The target is a DUF892 family protein from the Asgard group.

Target sequence: MARRDNPVYNMLNLALANSLNHMQFYLDAANAVETPKIKALLMVLAEAEEELAEKIEDMMITGIVDEVSEAAGIHLEEPDETPFDLAREDSDPRIFICNKALRQEANGFSFYRSIAIRAKSDVVRSLFTYFAHFKTEQIRKIRRICDTF

Starting nanobody, numbered sequentially along the chain: QVQLQESGGGLVQAGGSLRLSCAASGGTQGLRGMGWFRQAPGKEREFVAASRLRSDKTYYADSVRGRFTISRDNAKNTVYLEMNSLKPEDTAVYYCAALVLIKSSREYGLLALFWGQGTQVTVSS

Folding the sequences together gives this model.
């Protein structure tokens, strides 16, 4: 029946839920915004979350965690989490969305990094280093667009 | 809850072929992928092949790559495993597996792996 006693499975389900919820958030936000550059950014962020979710599903069905190999040699850099122009956050919808996305990705980075640091298993440590790195890439995408406002 | 029914196992001579089927029914909402695992006596269950339901992606264990082919019929929620050039070391119980995304009243999805009852494949010398 189900694999209730596999701790890697439980950890993968945690990451999968995170990616699916973030994907849905970005899709919903993209449908609600009018600014073309922001809509495009949100769609790119959603697509990246969908791709990660597909990789996690593949790990779960095959029992193979190829991304563990990709995590070898990753040196996690602290992402730039500096908020965009807080004085304008309540009055400029572009700044509001940019900061909301940034806060979500920054929280995700911290969460995944803390799991990786505390992991007793090399597999769990490598997986969550990989997931934390993914969040640094999402933050980089946000900064590239949102620094222009 | 999804139910999985395997068929197609049997006895075959080395070098021969078999085709396994696995049909998923009941609770197939959220079905994301299907695949095959096998377990020889005294060994742990090992991955054989898998197919995603909404893409062309397929996956194979190295021990079967080039000899086995997984395919699917999405209308029937059925996956097939064509096994060619069979070897005695392929002898095992073959289990169908289904990967199902289970939604709860909370906003998080939960992915679960379900198993069939298994079908015996025996490859004689």
């Amino acid at each position: 029946m189900a694999r209730r006693d596999n701790p890697v499975y439980n950890m993968l389900n945690l990451a999968l839920a995170n990616s699916l919820n973030h994907m849905q958030f970005y899709l919903d936000a993209a449908n609600a915004v009018e600014t073309p550059k922001i809509k495009a950014l949100l769609m790119v962020l959603a697509e990246a979350e969908e791709e990660l979710a597909e990789k996690i599903e593949d790990m779960m069905i095959t029992g193979i965690v190829d991304e563990v190999s990709e995590a070898a040699g990753i040196h996690l850099e602290e992402p730039d989490e500096t908020p965009f122009d807080l004085a304008r956050e309540d009055s400029d919808p572009r700044i509001f969305i940019c900061n909301k996305a940034l806060r979500q990705e920054a929280n995700g980075f911290s969460f995944y990094r803390s799991i990786a640091i505390r992991a007793k298993s090399d597999v769990v440590r490598s997986l969550f280093t990989y997931f934390a790195h993914f969040k640094t890439e999402q933050i980089r995408k946000i900064r590239r667009i949102c620094d222009t406002f | 809850q999804v139910q999985l029914q395997e068929s197609g196992g049997g006895l075959v001579q080395a070098g021969g072929s078999l085709r396994l089927s696995c049909a998923a029914s009941g609770g197939t909402q959220g079905l994301r992928g299907m695949g095959w695992f096998r377990q020889a006596p005294g060994k742990e269950r090992e991955f054989v092949a898998a197919s995603r339901l909404r893409s062309d992606k397929t996956y194979y264990a190295d021990s079967v790559r080039g000899r086995f082919t997984i395919s699917r019929d999405n209308a029937k929620n059925t996956v097939y495993l064509e096994m060619n050039s069979l070897k005695p070391e392929d002898t095992a119980v073959y289990y169908c597996a289904a990967l199902v995304l289970i939604k709860s009243s909370r906003e998080y999805g939960l992915l679960a792996l379900f198993w069939g009852q298994g079908t015996q494949v025996t490859v004689s010398s």

Every structure and outcome here comes from computer prediction, and none from an assay.

Are E107G and A112S, both in CDR3, favourable or unfavourable for predicted binding? Neither; they look neutral. The binder's Glu107 only grazes target Asn21, and Gly107, Ala112 and Ser112 make no lasting contact, so there is probably little to lose. The starting design remains the parent sequence, the one each round builds on.

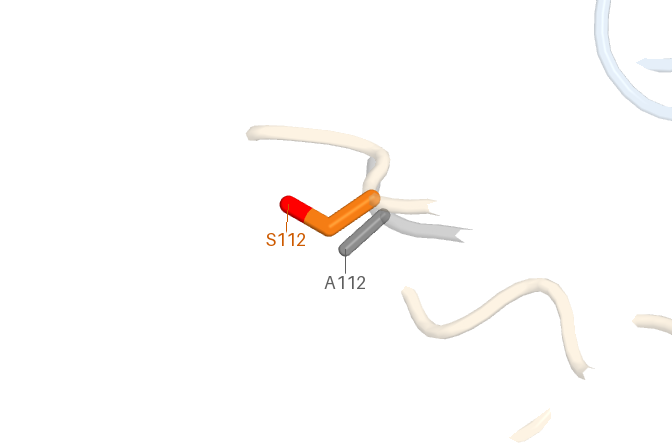
A112S, with no target residue near enough to draw; close-ups show old side chains in gray, new ones in orange and target residues in blue. Dashes in these pictures mark polar contacts in a single prediction; the description keeps to bonds found in a majority of the models.

Do L99V and L101V in CDR3 tend to improve or spoil binding? They are predicted to spoil it, and are dropped. Leu99 rests against target Glu57, Met60 and Ile61, and Leu101 against target Leu20. The variant cannot be placed reliably, but the shorter valines may fall short of these surfaces.

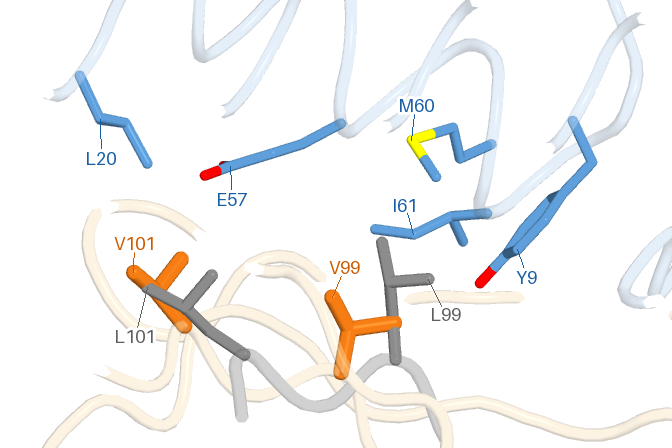
L99V and L101V near target Leu20, Glu57, Met60 and Ile61.

Is predicted binding impaired by Y108E and L111A in CDR3? Not at all; it is greatly enhanced, and both edits join the parent sequence. Position 108 touches the target only lightly before and after. Ala111 gives up leucine's contacts with target Leu16 and Glu57, keeping Met60 and a backbone hydrogen bond to Asn13. The binder's Leu110 now bonds to Asn13 through its backbone too, and reaches target Leu16 and Ala17. Less bulk may let the loop settle, though either edit could be responsible.

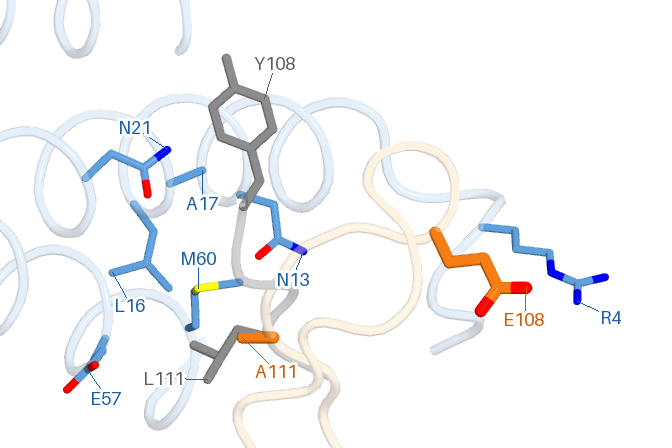
L111A and Y108E with target Arg4, Asn13, Leu16, Glu57 and Met60.

Would a variant with R52Y in CDR2 and A111V in CDR3 bind less well than the parent sequence? Yes, far less well by prediction, so it is set aside. Arg52 forms salt bridges with target Glu57 and Asp58, which uncharged tyrosine cannot do, and branched valine might crowd target Met60. With no trustworthy pose, both explanations are inferences.

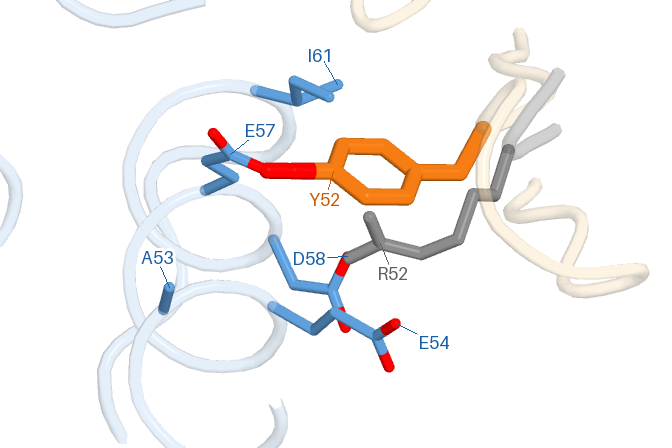
R52Y beside target Glu54, Glu57 and Asp58.

Are K57I in CDR2 and L110Y in CDR3 favourable or unfavourable? Favourable, in the prediction, and both are kept. Ile57 loses lysine's faint contact with target Glu54. Tyr110 merely brushes target Asn13, where leucine made a backbone hydrogen bond and lay against Leu16, Ala17 and Leu20. The binder's Arg52 trades its salt bridge with target Glu57 for one with Glu54. These contacts do not readily explain the gain.

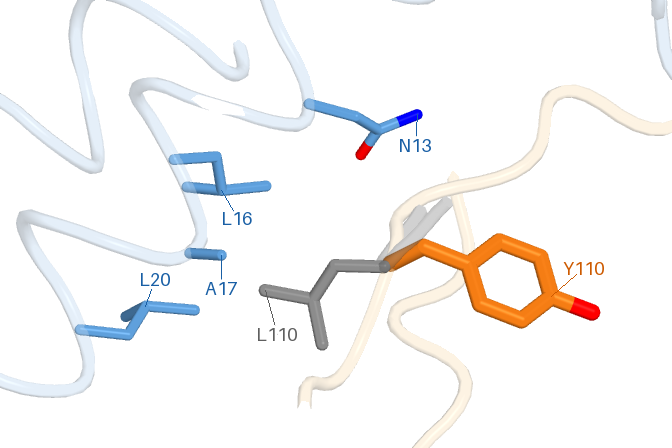
L110Y with target Asn13, Leu16, Ala17 and Leu20.

Do R32H in CDR1 and E108N in CDR3 improve or spoil modelled binding? They spoil it badly and are discarded. No dependable pose emerges. Arg32 pairs with target Glu57, and histidine, shorter and mostly neutral, probably cannot replace it. Glu108 only skims target Asn21, though its edit may contribute.

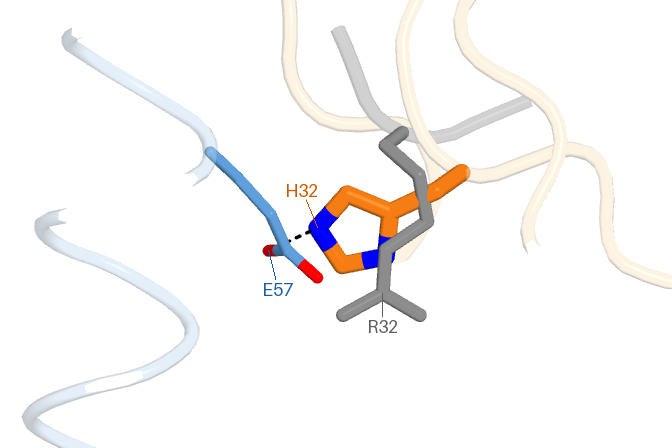
R32H next to target Glu57.

Is binding impaired by R32K in CDR1 and Y59N in CDR2? Yes, severely in the model, so the parent sequence stands. Lys32 preserves the salt bridge to target Glu57. Asn59 still meets target Thr62 but loses tyrosine's hydrogen bond and packing with Asp58, and the binder's Arg52 also stops resting against Asp58. Poorer coverage of that aspartate is a plausible cause.

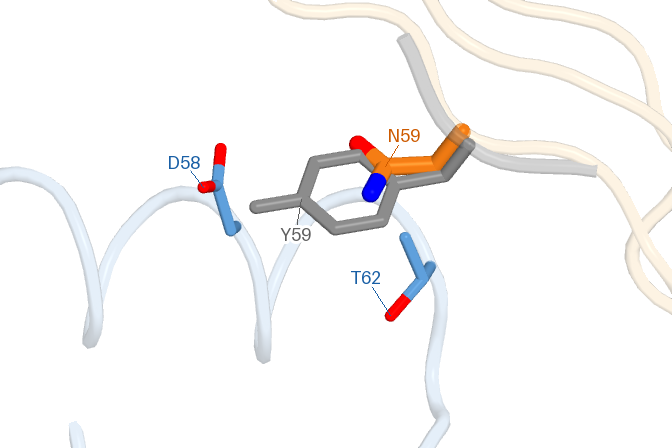
Y59N near target Asp58 and Thr62.

Would the CDR3 variant with L99I and L113D bind less well? Yes, it is expected to be much weaker, and is not retained. Leu113 lies against target Ile61, with a backbone hydrogen bond to Tyr9, and aspartate would bring charge to that greasy surface. Isoleucine's earlier branch might also fit poorly where Leu99 meets target Met60. The variant's placement is too uncertain to tell.

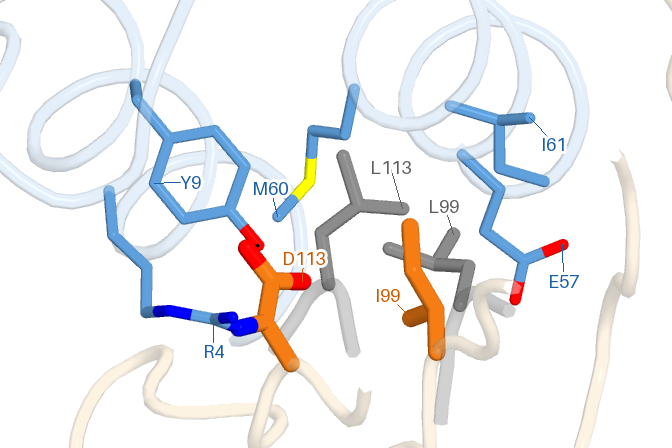
L99I and L113D among target Tyr9, Glu57, Met60 and Ile61.

Are L31I in CDR1 and E108R in CDR3 favourable or unfavourable? Neither; predicted binding hardly moves, and the parent sequence is unchanged. Position 31 has no persistent contact with either side chain, and Arg108 loses only a light touch on target Asn21. Tolerating a charge reversal suggests that position 108 is largely exposed to solvent.

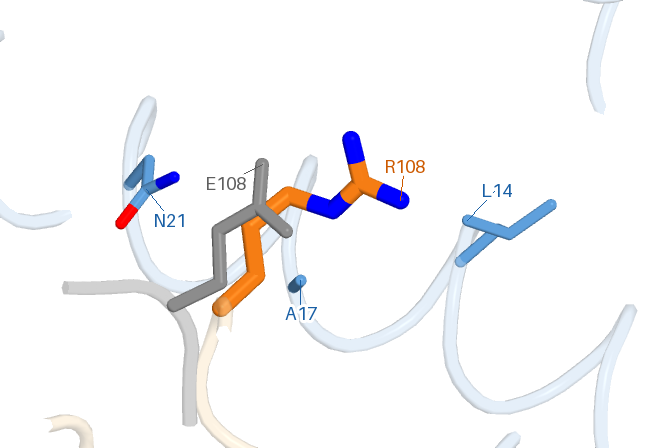
E108R near target Leu14, Ala17 and Asn21.

Do R32Y and G33S in CDR1 tend to improve or spoil binding? They spoil it heavily in the prediction and are left behind. Tyrosine removes the charge that pairs with target Glu57, while serine adds a side chain where Gly33 just reaches target Ile61. The lost charge is a reasonable suspect, but there is no reliable pose to check.

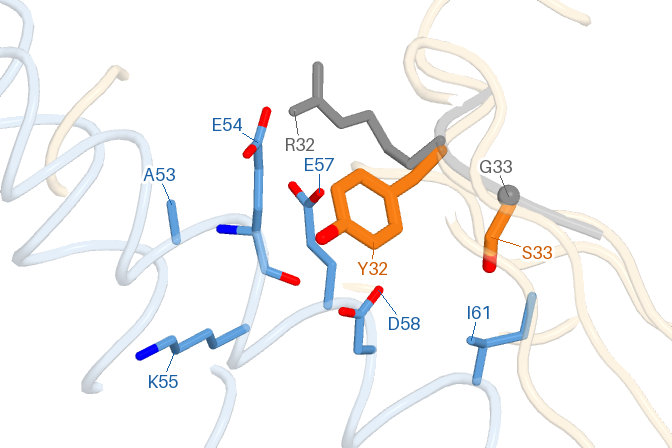
R32Y and G33S, laid onto the parent's pose, near target Glu57, Asp58 and Ile61.

Is predicted binding impaired by L101K and L113F in CDR3? Yes, sharply, and the pair is rejected. Lysine puts a charge where Leu101 meets target Leu20, and phenylalanine enlarges the side chain beside target Ile61. The model finds no convincing placement, leaving the cause open.

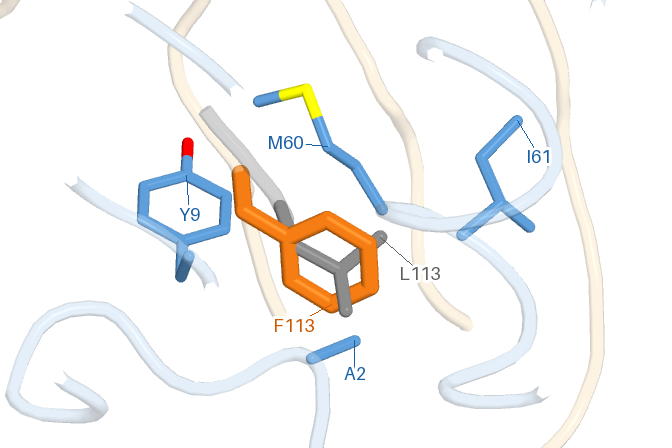
L113F with target Tyr9, Met60 and Ile61.

Would a variant with Y59W in CDR2 and Y110R in CDR3 bind less well? No, about as well by prediction, and the parent sequence stays. Trp59 covers target Asp58 and Thr62 without tyrosine's hydrogen bond, hinting that the aromatic ring matters more than the hydroxyl. Arg110, like Tyr110, only grazes target Asn13.

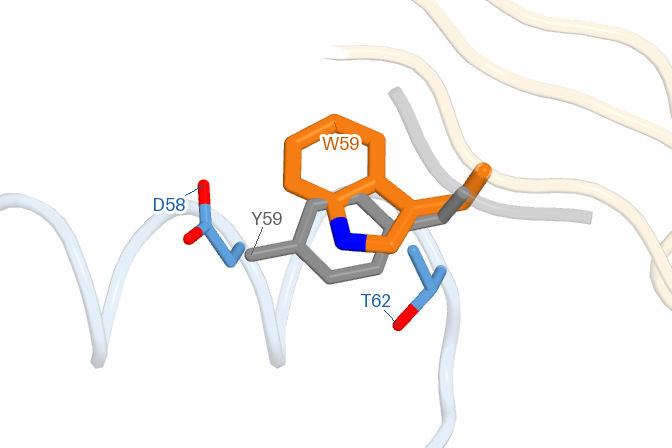
Y59W beside target Asp58 and Thr62.

Are A112T and L113F in CDR3 favourable or unfavourable for modelled binding? Strongly unfavourable, so neither is adopted. Phe113 contacts target Tyr9, Met60 and Ile61, but the backbone hydrogen bond to Tyr9 passes from position 113 to Thr112, formerly a marginal contact as alanine. The binder's Ala111 loses target Met60. The loop may have shifted, although the contacts hardly account for so large a drop.

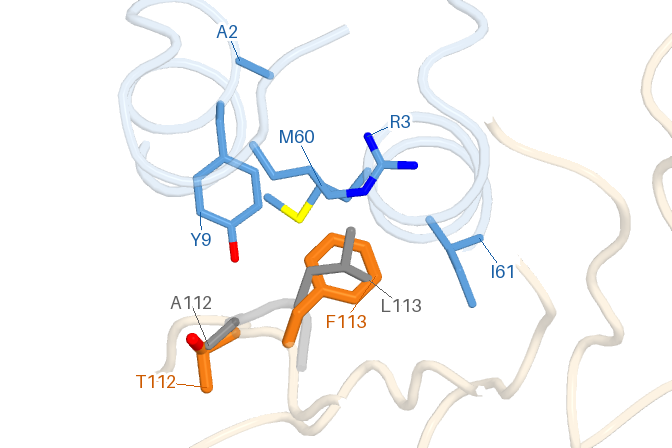
L113F and A112T near target Arg3, Tyr9, Met60 and Ile61.

Do R32Y in CDR1 and Y59N in CDR2 improve or spoil binding? They are predicted to spoil it severely and go no further. No credible pose results. The pair removes both the charge facing target Glu57 and the ring over target Asp58, so either loss could matter.

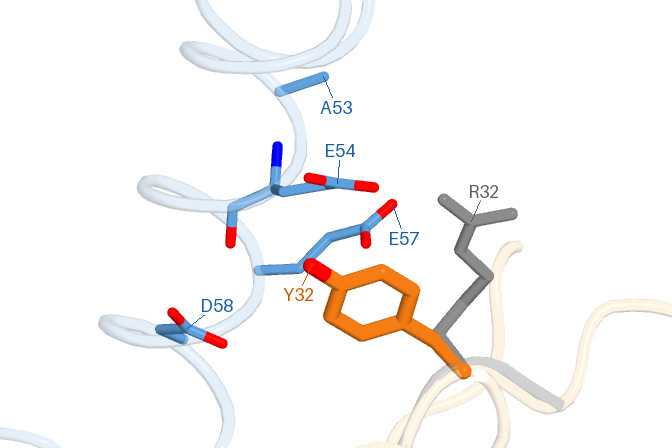
R32Y, laid onto the parent's pose, near target Glu54, Glu57 and Asp58.

Is binding impaired by Y110L and L113W in CDR3? Yes, greatly in the model, and the parent sequence holds. Leu110 restores a residue that worked earlier, replacing tyrosine's slight contact with target Asn13. That points to tryptophan, perhaps too bulky between target Tyr9 and Ile61, though the variant cannot be placed with confidence.

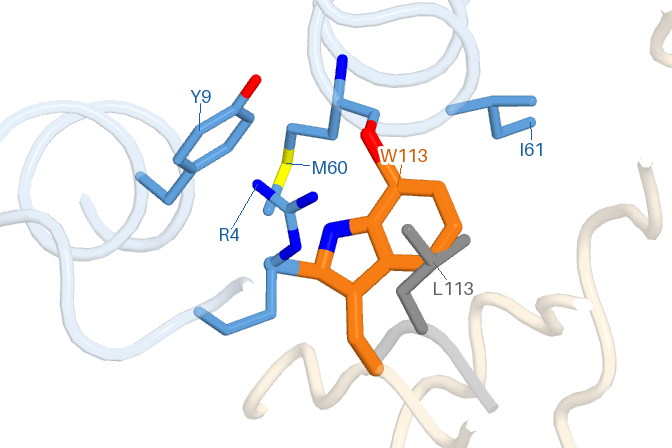
L113W among target Arg4, Tyr9, Met60 and Ile61.

Would the CDR3 variant with L101R and L113F bind less well? No, it is predicted to bind better, and becomes the parent sequence. Arg101 keeps the contact with target Leu20 and adds salt bridges to Glu50 and Glu57. Phe113 lies against target Arg3, Tyr9 and Ile61, without leucine's backbone hydrogen bond, and the binder's Arg32 gains a salt bridge to target Glu54. The much poorer L101K and L113F variant differs only at position 101, so arginine outperforms lysine here, probably because its longer reach and broad charged tip span the glutamates.

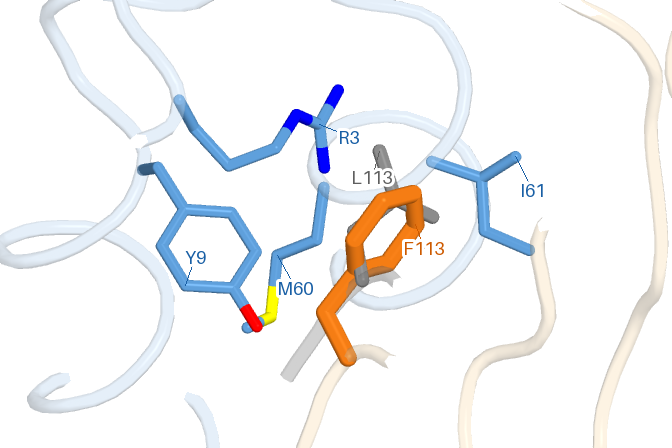
L113F with target Arg3, Tyr9, Met60 and Ile61.

Are G33Q in CDR1 and G109P in CDR3 favourable or unfavourable? Favourable for predicted binding, and both are carried forward. Each replaces a glycine that scarcely touched the target. Gln33 hydrogen-bonds to target Asp58 and leans on Ile61, while Pro109 sits against target Ala17, Leu20 and Asn21 and may stiffen the loop. The binder's Phe37, Phe47 and Ala50 also gain contact with Ile61 as Leu99 loses it. The two edits' shares cannot be separated.

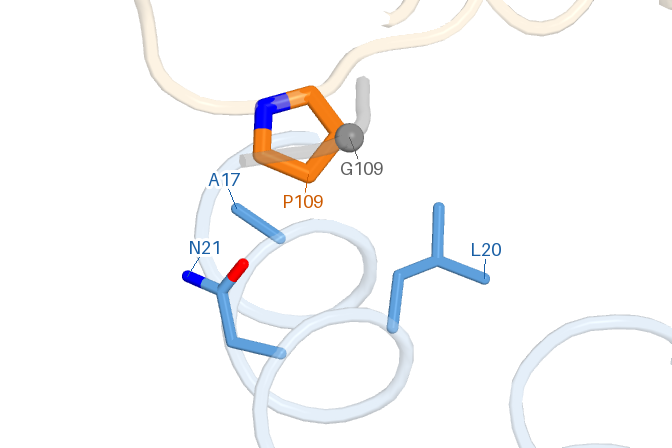
G109P beside target Ala17, Leu20 and Asn21.

This is the best design overall, carrying G33Q, K57I, L101R, Y108E, G109P, L110Y, L111A and L113F. Its interface is confidently modelled, and it is predicted to bind far better than the start.

Final sequence: QVQLQESGGGLVQAGGSLRLSCAASGGTQGLRQMGWFRQAPGKEREFVAASRLRSDITYYADSVRGRFTISRDNAKNTVYLEMNSLKPEDTAVYYCAALVRIKSSREEPYAAFFWGQGTQVTVSS

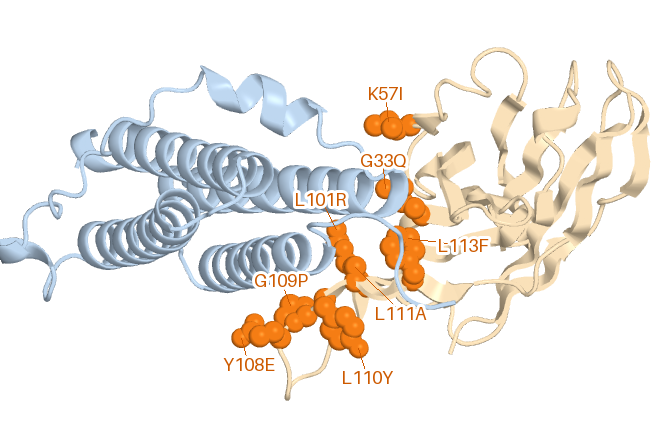
The final complex, with the target pale blue, the binder pale orange and side chains that differ from the start as orange spheres.

The predictions favour a binder that meets the target's acidic Glu50, Glu54, Glu57 and Asp58 with arginines at positions 32, 52 and 101. They favour an aromatic ring at binder position 59 over target Asp58 and Thr62, with Gln33 offering Asp58 a hydrogen bond. The hydrophobic target patch of Tyr9, Met60 and Ile61 suits the binder's Leu99, small Ala111 and framework phenylalanines, plus Phe113 when Arg101 accompanies it. Binder Pro109 fits against target Ala17 and Leu20, while positions 31, 107, 108 and 110 appear more tolerant.

Since edits came in pairs, most cautions are tentative. The predictions argue against removing the positive charge at binder positions 32 or 52, or placing asparagine at 59, lysine at 101, valine or isoleucine at 99, threonine at 112, or aspartate or tryptophan at 113.